The difficulty at this site on a pyridoxamine 5'-phosphate oxidase family protein was its mixed chemistry. Tryptophan and tyrosine rings lay among polar side chains and exposed backbone, so an antibody had to cover greasy surface without burying hydrogen-bonding groups unpaired.

Target sequence: MKLTGVGNIVQIEGTCKEVLDKTEWVAIATCGESGPHLVATWGGYMRALKTEDSGILIIPAGYYNITEENLKKNPQVELLIASQKVQGTNTLGQGCCISGKGEVQTSGKYADLAKSKFSWARGALVITIEKINTQL

Starting antibody Fv: VH: QVELVQSGAEVKKPGESLKISCKGSGYDFGDALIGWVRQAPGKGLEWMGIIIFYNSKARYSPSFQGQVTISADKSISTAYLQWSSLKASDTAMYYCATSFSGSLILHYWGQGTLVTVSS VL: DIALTQPASVSGSPGQSITISCTGTSSDVEDYGIGSWYQQHPGKAPKLMIYDVSFRPSGVSNRFSGSKSGNTASLTISGLQAEDEADYYCSSSSFKKLTGVFGGGTKLTVL

Structure prediction before any mutation:
Amino acid sequence: MKLTGVGNIVQIEGTCKEVLDKTEWVAIATCGESGPHLVATWGGYMRALKTEDSGILIIPAGYYNITEENLKKNPQVELLIASQKVQGTNTLGQGCCISGKGEVQTSGKYADLAKSKFSWARGALVITIEKINTQL
Amino acid sequence: QVELVQSGAEVKKPGESLKISCKGSGYDFGDALIGWVRQAPGKGLEWMGIIIFYNSKARYSPSFQGQVTISADKSISTAYLQWSSLKASDTAMYYCATSFSGSLILHYWGQGTLVTVSS
Amino acid sequence: DIALTQPASVSGSPGQSITISCTGTSSDVEDYGIGSWYQQHPGKAPKLMIYDVSFRPSGVSNRFSGSKSGNTASLTISGLQAEDEADYYCSSSSFKKLTGVFGGGTKLTVL
């Protein structure tokens, strides 16, 4: 019995899509040998690299050397986005945590997309979304 | 806050050596670079070269290749620009700058180091 | 080497919009990652105003906008104000280049 490909693809939607549309920064956490490693990128970069592929986020990759080395050993990645311009439950302000697997790709369609829009990019940090939770 | 603090102004004679510094704080420079930019008096900005802290490899613009040495000490988040023999034409303001987000975009700039080379 | 050509000067009156151009001198448009603009007031370090063609850092007025057509990038300043009087540099950086490149700079005078 074959099951359809429909089901467990996690996409950014609803309130967290509003946060992505407005966030200034994206915090990126990876697992290092001595604990978490944290870097950041611009929200505008991630918004500029949209794809039709469900559950995929793309960040242009320049000199993410430590982040890339961490992801080669443990692909788990956590993203945090937030905007004071998105309505939360009682006040303006909303955050979202995006969990998934990350890989820096220097070739292929995602890398080509990143290079086409960011001449300094050597490829793309590609995140396959596994879970999205609102924060605050 | 990201800060880049450069060493103080220098007054030198032709033929002397010099090493100026750029110390970063408030940022993990392991996934970033430090660029050096020259501005001669009354002139525009000139990109001199970069250093990538991860592997300590420097890259130079063609007109500066062999003219200066760019180095780093990542244990203290510091980049250096060094001359073995200064010329009067080296009189300029020297800025360091760094990227954010793993890019080559110079988002954060140091205050500059004025180097004056005169007889 | 890639050269970035800017006009030496531009001027405008308060309230006007002005545009500063930056044109690459390469036969291959893909060699031009022209996308950054820096403002420099006298005696100050440069300040990033626009990155990657049209992105604006936090704290930069929305009066500043960027665009690109072919091998020419443009910085537009709307609602011109006296404090906009400064030098403006475009820049390009790419993995195909050893390092980045600056244009020659444009002096903006507010009359």

All structures and effects on binding came from computer modelling, and none was measured. Residues were numbered sequentially along each chain, without an antibody numbering scheme.

## Candidate 1: Asp28, Ser101 and Tyr51

This candidate had glutamate in place of heavy-chain Asp28, threonine in place of heavy-chain Ser101 and glutamine in place of light-chain Tyr51. The aspartate had hydrogen-bonded to target His37, the serine had contacted target Thr41 and Tyr64, and the tyrosine had rested against target Trp42 and Tyr45.

It came out behind the starting design in the prediction. No reliable binding arrangement emerged, so lost aromatic packing was only one possible cause.

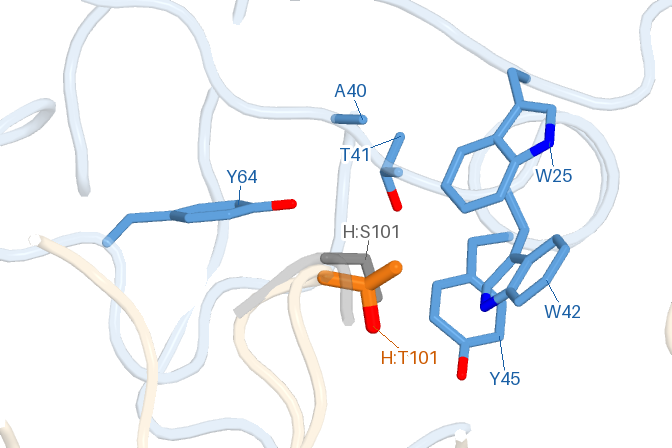
Threonine (orange) in place of heavy-chain Ser101 (gray), with target residues including Thr41, Trp42 and Tyr64 in blue. These views use one predicted model apiece and draw its polar contacts as dashes; the text counts only contacts that most of the models share.

## Candidate 2: Asp31 and Ser101

The heavy chain received serine in place of Asp31 and arginine in place of Ser101, the neighbor of target Thr41 and Tyr64. The aspartate had hydrogen-bonded to target His37 and Thr67, and to the target backbone from Asn65 to Thr67.

The pair was computed to be unfavorable. The complex was too uncertain to read, but serine probably could not replace a carboxylate's many hydrogen bonds, and arginine may have been too bulky.

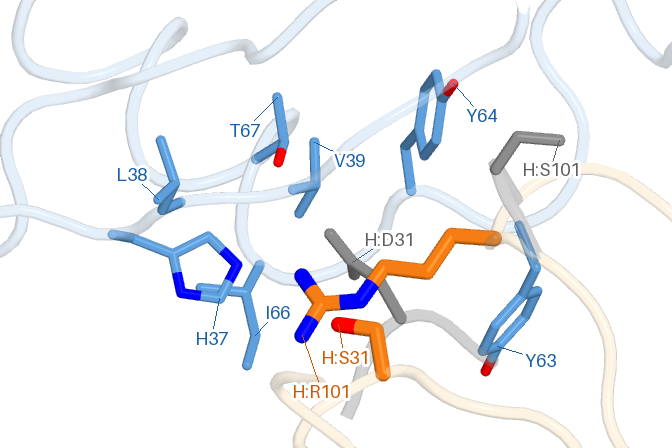
Serine and arginine in place of heavy-chain Asp31 and Ser101, with target His37, Tyr64 and Thr67.

## Candidate 3: Ile52

Valine in place of heavy-chain Ile52 trimmed one carbon from a side chain touching target Tyr63. Predicted binding was essentially unchanged, and the starting design remained the parent. Valine still reached the ring, suggesting that the extra carbon added little.

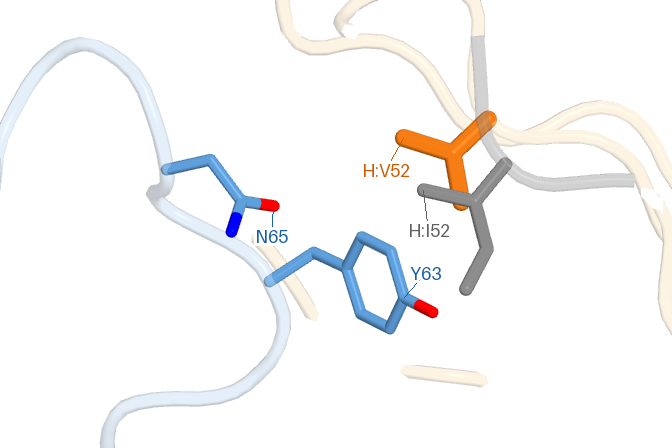
Valine in place of heavy-chain Ile52, with target Tyr63 and Asn65.

## Candidate 4: Tyr54 and Ser93

Asparagine in place of heavy-chain Tyr54 was paired with phenylalanine in place of light-chain Ser93. The tyrosine had covered target Asn65 and Ile66, while the serine's backbone had hydrogen-bonded to target Ser119.

This candidate was predicted to bind more weakly. It could not be placed with confidence, and either removing one ring or inserting the other could have been responsible.

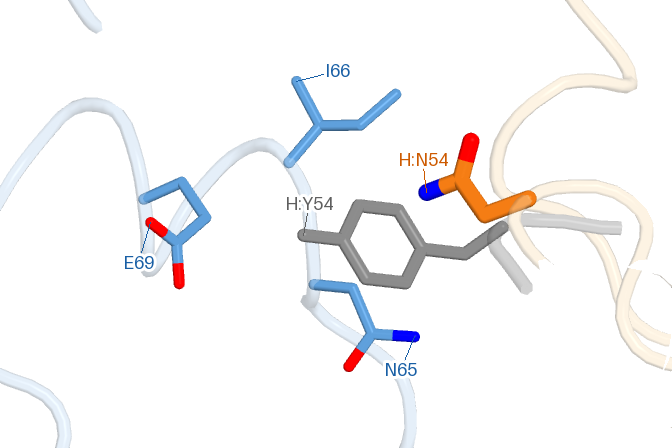
Asparagine in place of heavy-chain Tyr54, overlaid on the parent's pose with target Asn65, Ile66 and Glu69.

## Candidate 5: Gly102, Ser58 and Phe95

Aspartate went in place of heavy-chain Gly102, tyrosine in place of light-chain Ser58 and lysine in place of light-chain Phe95. The glycine had paired backbone to backbone with target Gly62 and Tyr63. The serine had hydrogen-bonded to target Glu24, and the phenylalanine had leaned on target Tyr63, Trp120, Ala121 and Arg122.

By the score, the result was inferior. Its contacts were unresolved, though stripping water from two new charges near aromatic surface was a plausible cost.

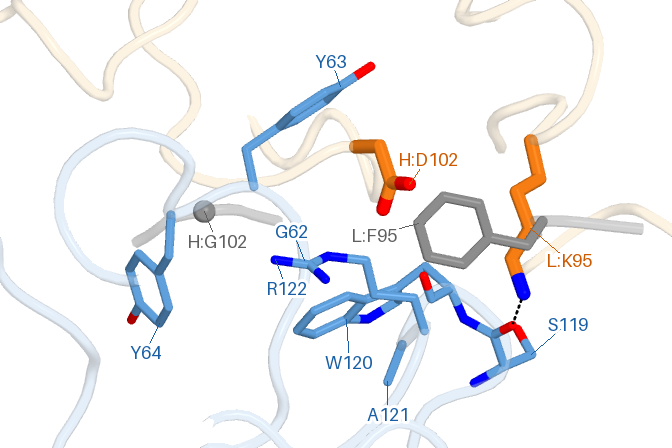
Lysine in place of light-chain Phe95 and aspartate in place of heavy-chain Gly102, with target Gly62, Tyr63 and Trp120.

## Candidate 6: Leu104

Proline in place of heavy-chain Leu104 altered a CDR-H3 residue lying against target Tyr63 and Trp120. The mutation was expected to enhance affinity, and this candidate became the parent.

Proline kept the tryptophan contact, and heavy-chain Tyr54 gained a hydrogen bond to target Glu69. Because proline's ring restricts backbone rotation, it may have held the loop in a shape suited to the site.

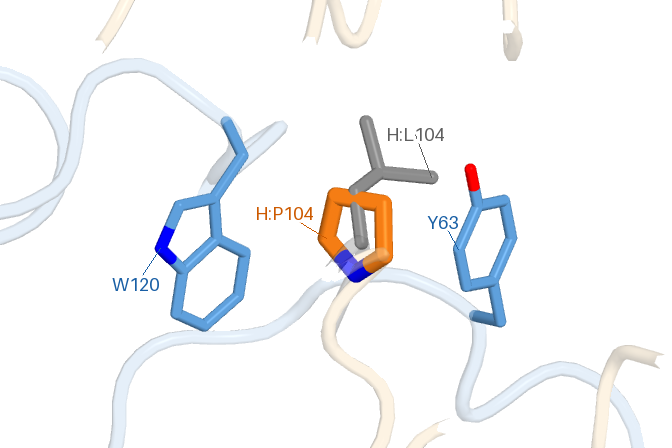
Proline in place of heavy-chain Leu104, with target Tyr63 and Trp120.

## Candidate 7: Ser103

Next door, valine went in place of heavy-chain Ser103, which had touched target Trp120. The prediction put it behind the new parent. There was no dependable structure to inspect, but a branched, nonpolar side chain may have fitted the loop less well than small, polar serine.

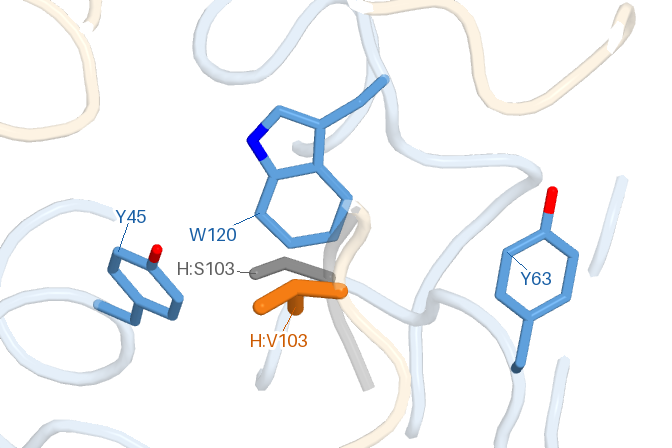
Valine in place of heavy-chain Ser103, with target Tyr45, Tyr63 and Trp120.

## Candidate 8: Gly102, Ser103 and Phe55

This candidate combined methionine in place of heavy-chain Gly102, asparagine in place of heavy-chain Ser103 and threonine in place of light-chain Phe55. The old residues had contacted target Gly62, Trp120 and Phe118, respectively.

It was predicted to bind far more weakly. Crowding of the loop's backbone pairing was a reasonable suspicion, but with no trustworthy geometry the three effects could not be separated.

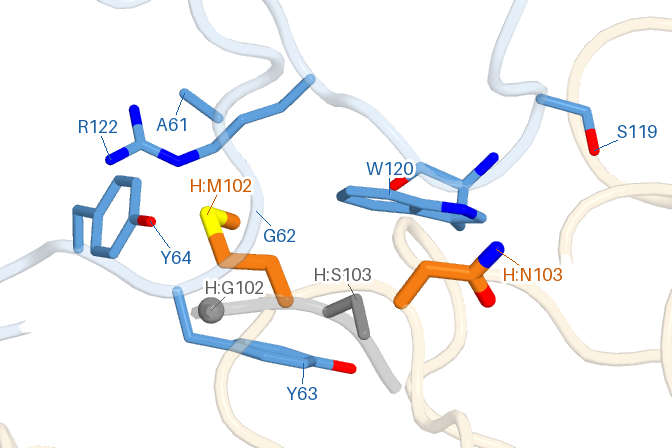
Methionine and asparagine in place of heavy-chain Gly102 and Ser103, overlaid on the parent's pose with target Gly62, Tyr63 and Trp120.

## Candidate 9: Asp28 and Ser101

The heavy chain took asparagine in place of Asp28 and alanine in place of Ser101. In the parent, the aspartate had hydrogen-bonded to target His37, while the serine had touched target Tyr45 and bonded through its backbone to target Tyr64.

The pair was computed to be favorable and was carried forward. Asparagine only grazed target His37 and Leu38, so the old hydrogen bond appeared dispensable. Alanine kept the backbone bond and settled against target Thr41 and Trp42, where a methyl group may have been easier to bury than a hydroxyl.

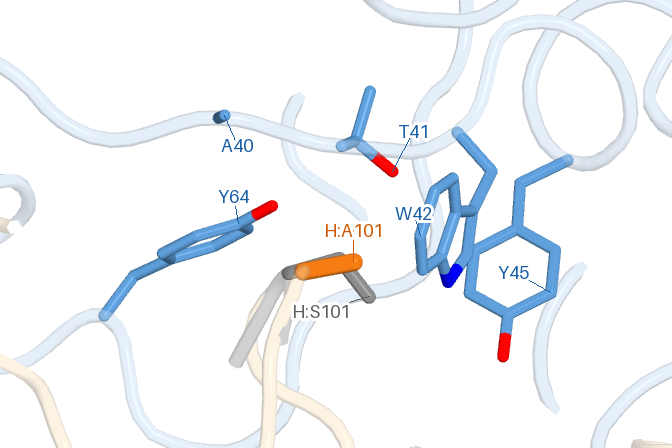
Alanine in place of heavy-chain Ser101, with target Thr41, Trp42 and Tyr64.

## Candidate 10: Pro104, Phe55 and Phe95

Lysine went in place of heavy-chain Pro104, threonine in place of light-chain Phe55 and tyrosine in place of light-chain Phe95. The first and third positions had both contacted target Tyr63 and Trp120, and the second had met target Gly44 and Phe118.

Together they were expected to reduce affinity sharply. No convincing complex was obtained, although giving up proline's rigidity while making three nonpolar contacts more polar offered a likely explanation.

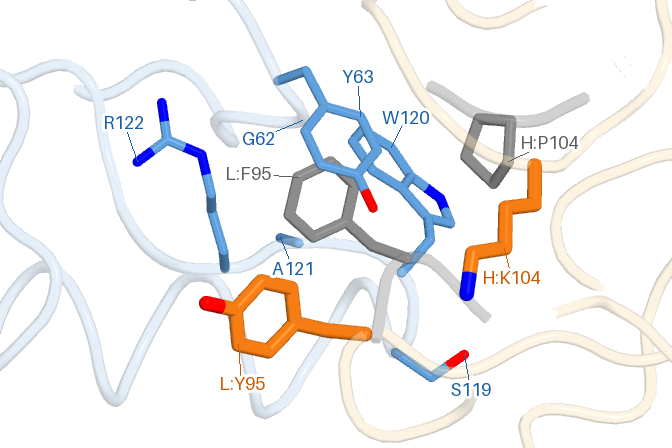
Tyrosine in place of light-chain Phe95 and lysine in place of heavy-chain Pro104, with target Tyr63, Trp120 and Arg122.

## Candidate 11: Phe100 and Gly102

Here the heavy chain had isoleucine in place of Phe100 and leucine in place of Gly102. The ring had touched target Trp25, Ala40 and Trp42, and the glycine had paired with the backbone of target Gly62 and Tyr63.

The candidate was inferior by the score. Isoleucine retained only target Trp25, leucine lost the backbone pairing, and heavy-chain Asp31 lost its bonds to the backbone of target Asn65 and Thr67. The added bulk may have pushed the loop away and disturbed its neighbors.

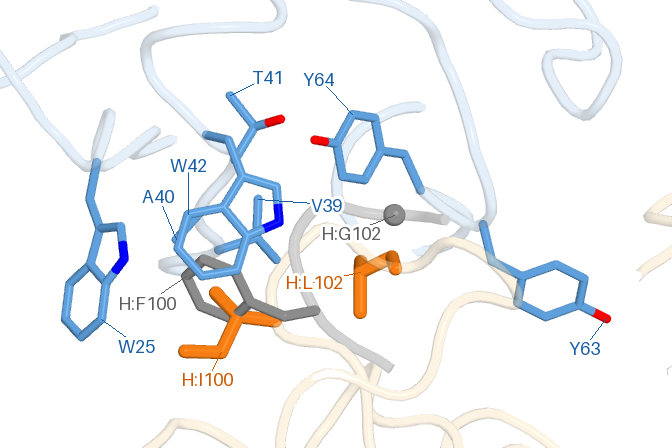
Isoleucine and leucine in place of heavy-chain Phe100 and Gly102, with target Trp25, Trp42 and Tyr63.

## Candidate 12: Asp31, Phe100 and His107

Three heavy-chain mutations came together: glutamate in place of Asp31, leucine in place of Phe100 and threonine in place of His107. The aspartate had bridged target His37 and the Asn65 to Thr67 stretch, while both rings had touched target Trp42.

This combination came out ahead in the prediction and became the parent. Glutamate kept hydrogen bonds to target His37 and Thr67, with broader packing but less backbone bonding. Leucine and threonine both still met target Trp42, and the backbone of heavy-chain Ala101 gained a bond to target Thr41. The smaller side chains may have let CDR-H3 reseat, though no single mutation could be credited.

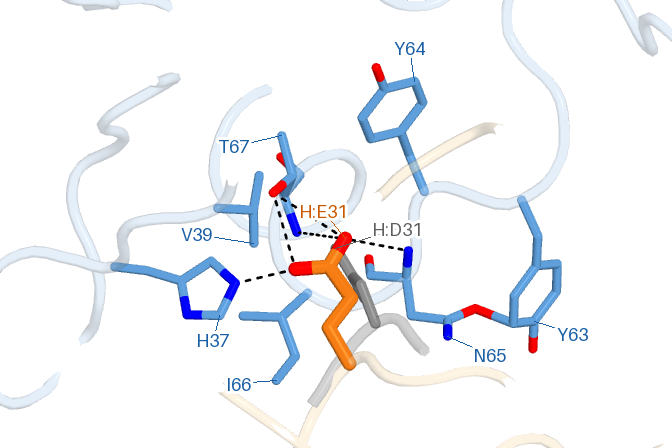
Glutamate in place of heavy-chain Asp31, with target His37, Val39, Ile66 and Thr67.

## Candidate 13: Ile52, Gly102, Thr107 and Ser93

The heavy chain received asparagine in place of Ile52, proline in place of Gly102 and valine in place of Thr107. These had contacted target Tyr63, the target backbone at Gly62 and Tyr63, and target Trp42, respectively. Glycine also went in place of light-chain Ser93, which had skimmed target Trp120.

The set was computed to be strongly unfavorable. Proline, which has no amide hydrogen to donate, lost the bond to target Gly62. Asparagine scarcely reached target Tyr63, and heavy-chain Leu100 came off target Thr41 and Trp42, suggesting a wider loss of fit.

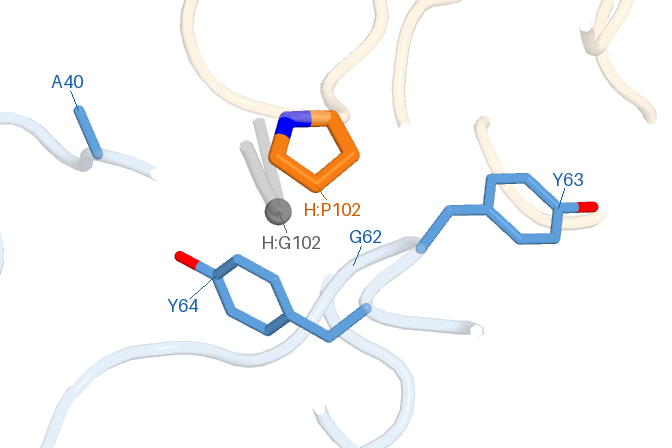
Proline in place of heavy-chain Gly102, with target Gly62, Tyr63 and Tyr64.

## Candidate 14: Gly30, Glu30, Ser93 and Phe95

Threonine in place of heavy-chain Gly30 accompanied three light-chain mutations: lysine in place of Glu30, threonine in place of Ser93 and leucine in place of Phe95. The first three residues had only brushed target Ile66, Ser119 and Trp120, respectively, whereas the phenylalanine had pressed against target Gly62, Tyr63 and Trp120.

The candidate was predicted to bind more tightly, and all four mutations were kept. Leucine preserved the ring's partners, while the other three stayed peripheral. Elsewhere, heavy-chain Tyr108 reached target Trp25 and light-chain Tyr51 bonded to the backbone of target Gly44. The local contacts did not explain the gain, which may have reflected a small overall shift.

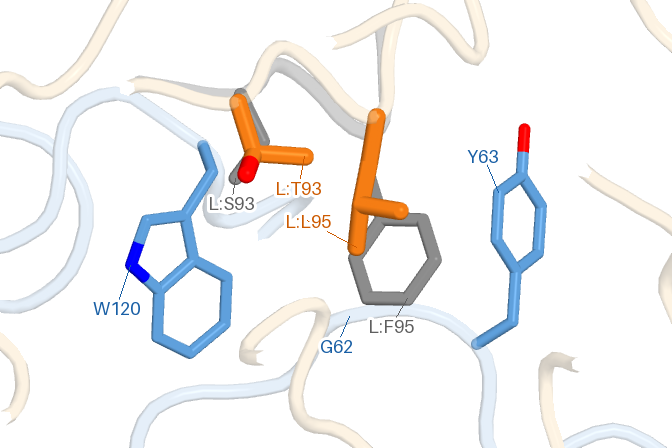
Leucine and threonine in place of light-chain Phe95 and Ser93, with target Gly62, Tyr63 and Trp120.

## Candidate 15: Ser58

Histidine went in place of light-chain Ser58, which had hydrogen-bonded to target Glu24 through both side chain and backbone. It came out level with the parent in the prediction and was not kept. Histidine retained the backbone bond and exchanged the other for packing, apparently an even trade.

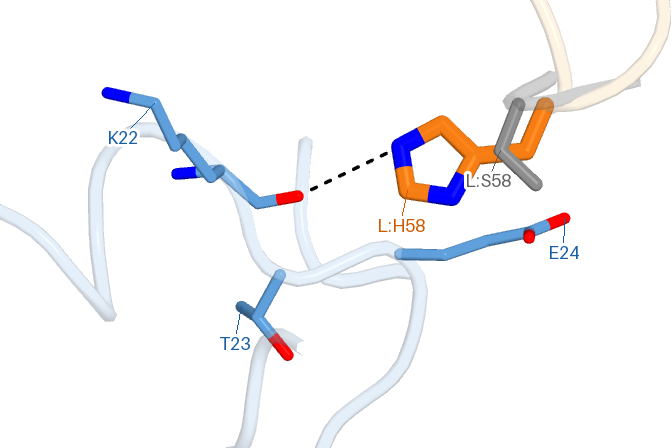
Histidine in place of light-chain Ser58, with target Lys22, Thr23 and Glu24.

## What the predictions favored

Candidate 14 was the best overall and far superior to the start by the score. It carried heavy-chain Asn28, Thr30, Glu31, Leu100, Ala101, Pro104 and Thr107, with light-chain Lys30, Thr93 and Leu95.

Final sequence: VH: QVELVQSGAEVKKPGESLKISCKGSGYNFTEALIGWVRQAPGKGLEWMGIIIFYNSKARYSPSFQGQVTISADKSISTAYLQWSSLKASDTAMYYCATSLAGSPILTYWGQGTLVTVSS VL: DIALTQPASVSGSPGQSITISCTGTSSDVKDYGIGSWYQQHPGKAPKLMIYDVSFRPSGVSNRFSGSKSGNTASLTISGLQAEDEADYYCSSTSLKKLTGVFGGGTKLTVL

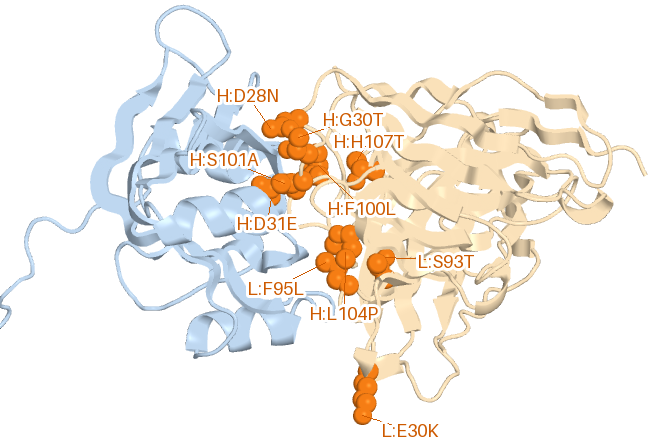
The final complex, with the target pale blue, the binder pale orange and side chains differing from the start as orange spheres.

The predictions favored a compact heavy-chain CDR3: alanine at 101 and glycine at 102 to pair with the target backbone, serine at 103, and proline at 104 against target Trp120. Of the retained mutations, only that proline was tested alone. An acidic residue at heavy-chain 31 suited target His37 and Thr67.

Around this core, leucine sufficed at heavy-chain 100 and light-chain 95 to cover the target's rings, as did isoleucine or valine at heavy-chain 52. Heavy-chain Tyr54 and light-chain Tyr51 and Phe55 supplied aromatic packing, while light-chain Asp52, never varied, hydrogen-bonded to target Tyr45 and Trp120.

The chief thing to avoid was replacing heavy-chain Gly102, since every such candidate came out behind in the prediction, although each carried other mutations too. Valine at heavy-chain 103 was also disfavored, as were combinations that put charged or polar side chains at the nonpolar positions facing target Tyr63 and Trp120.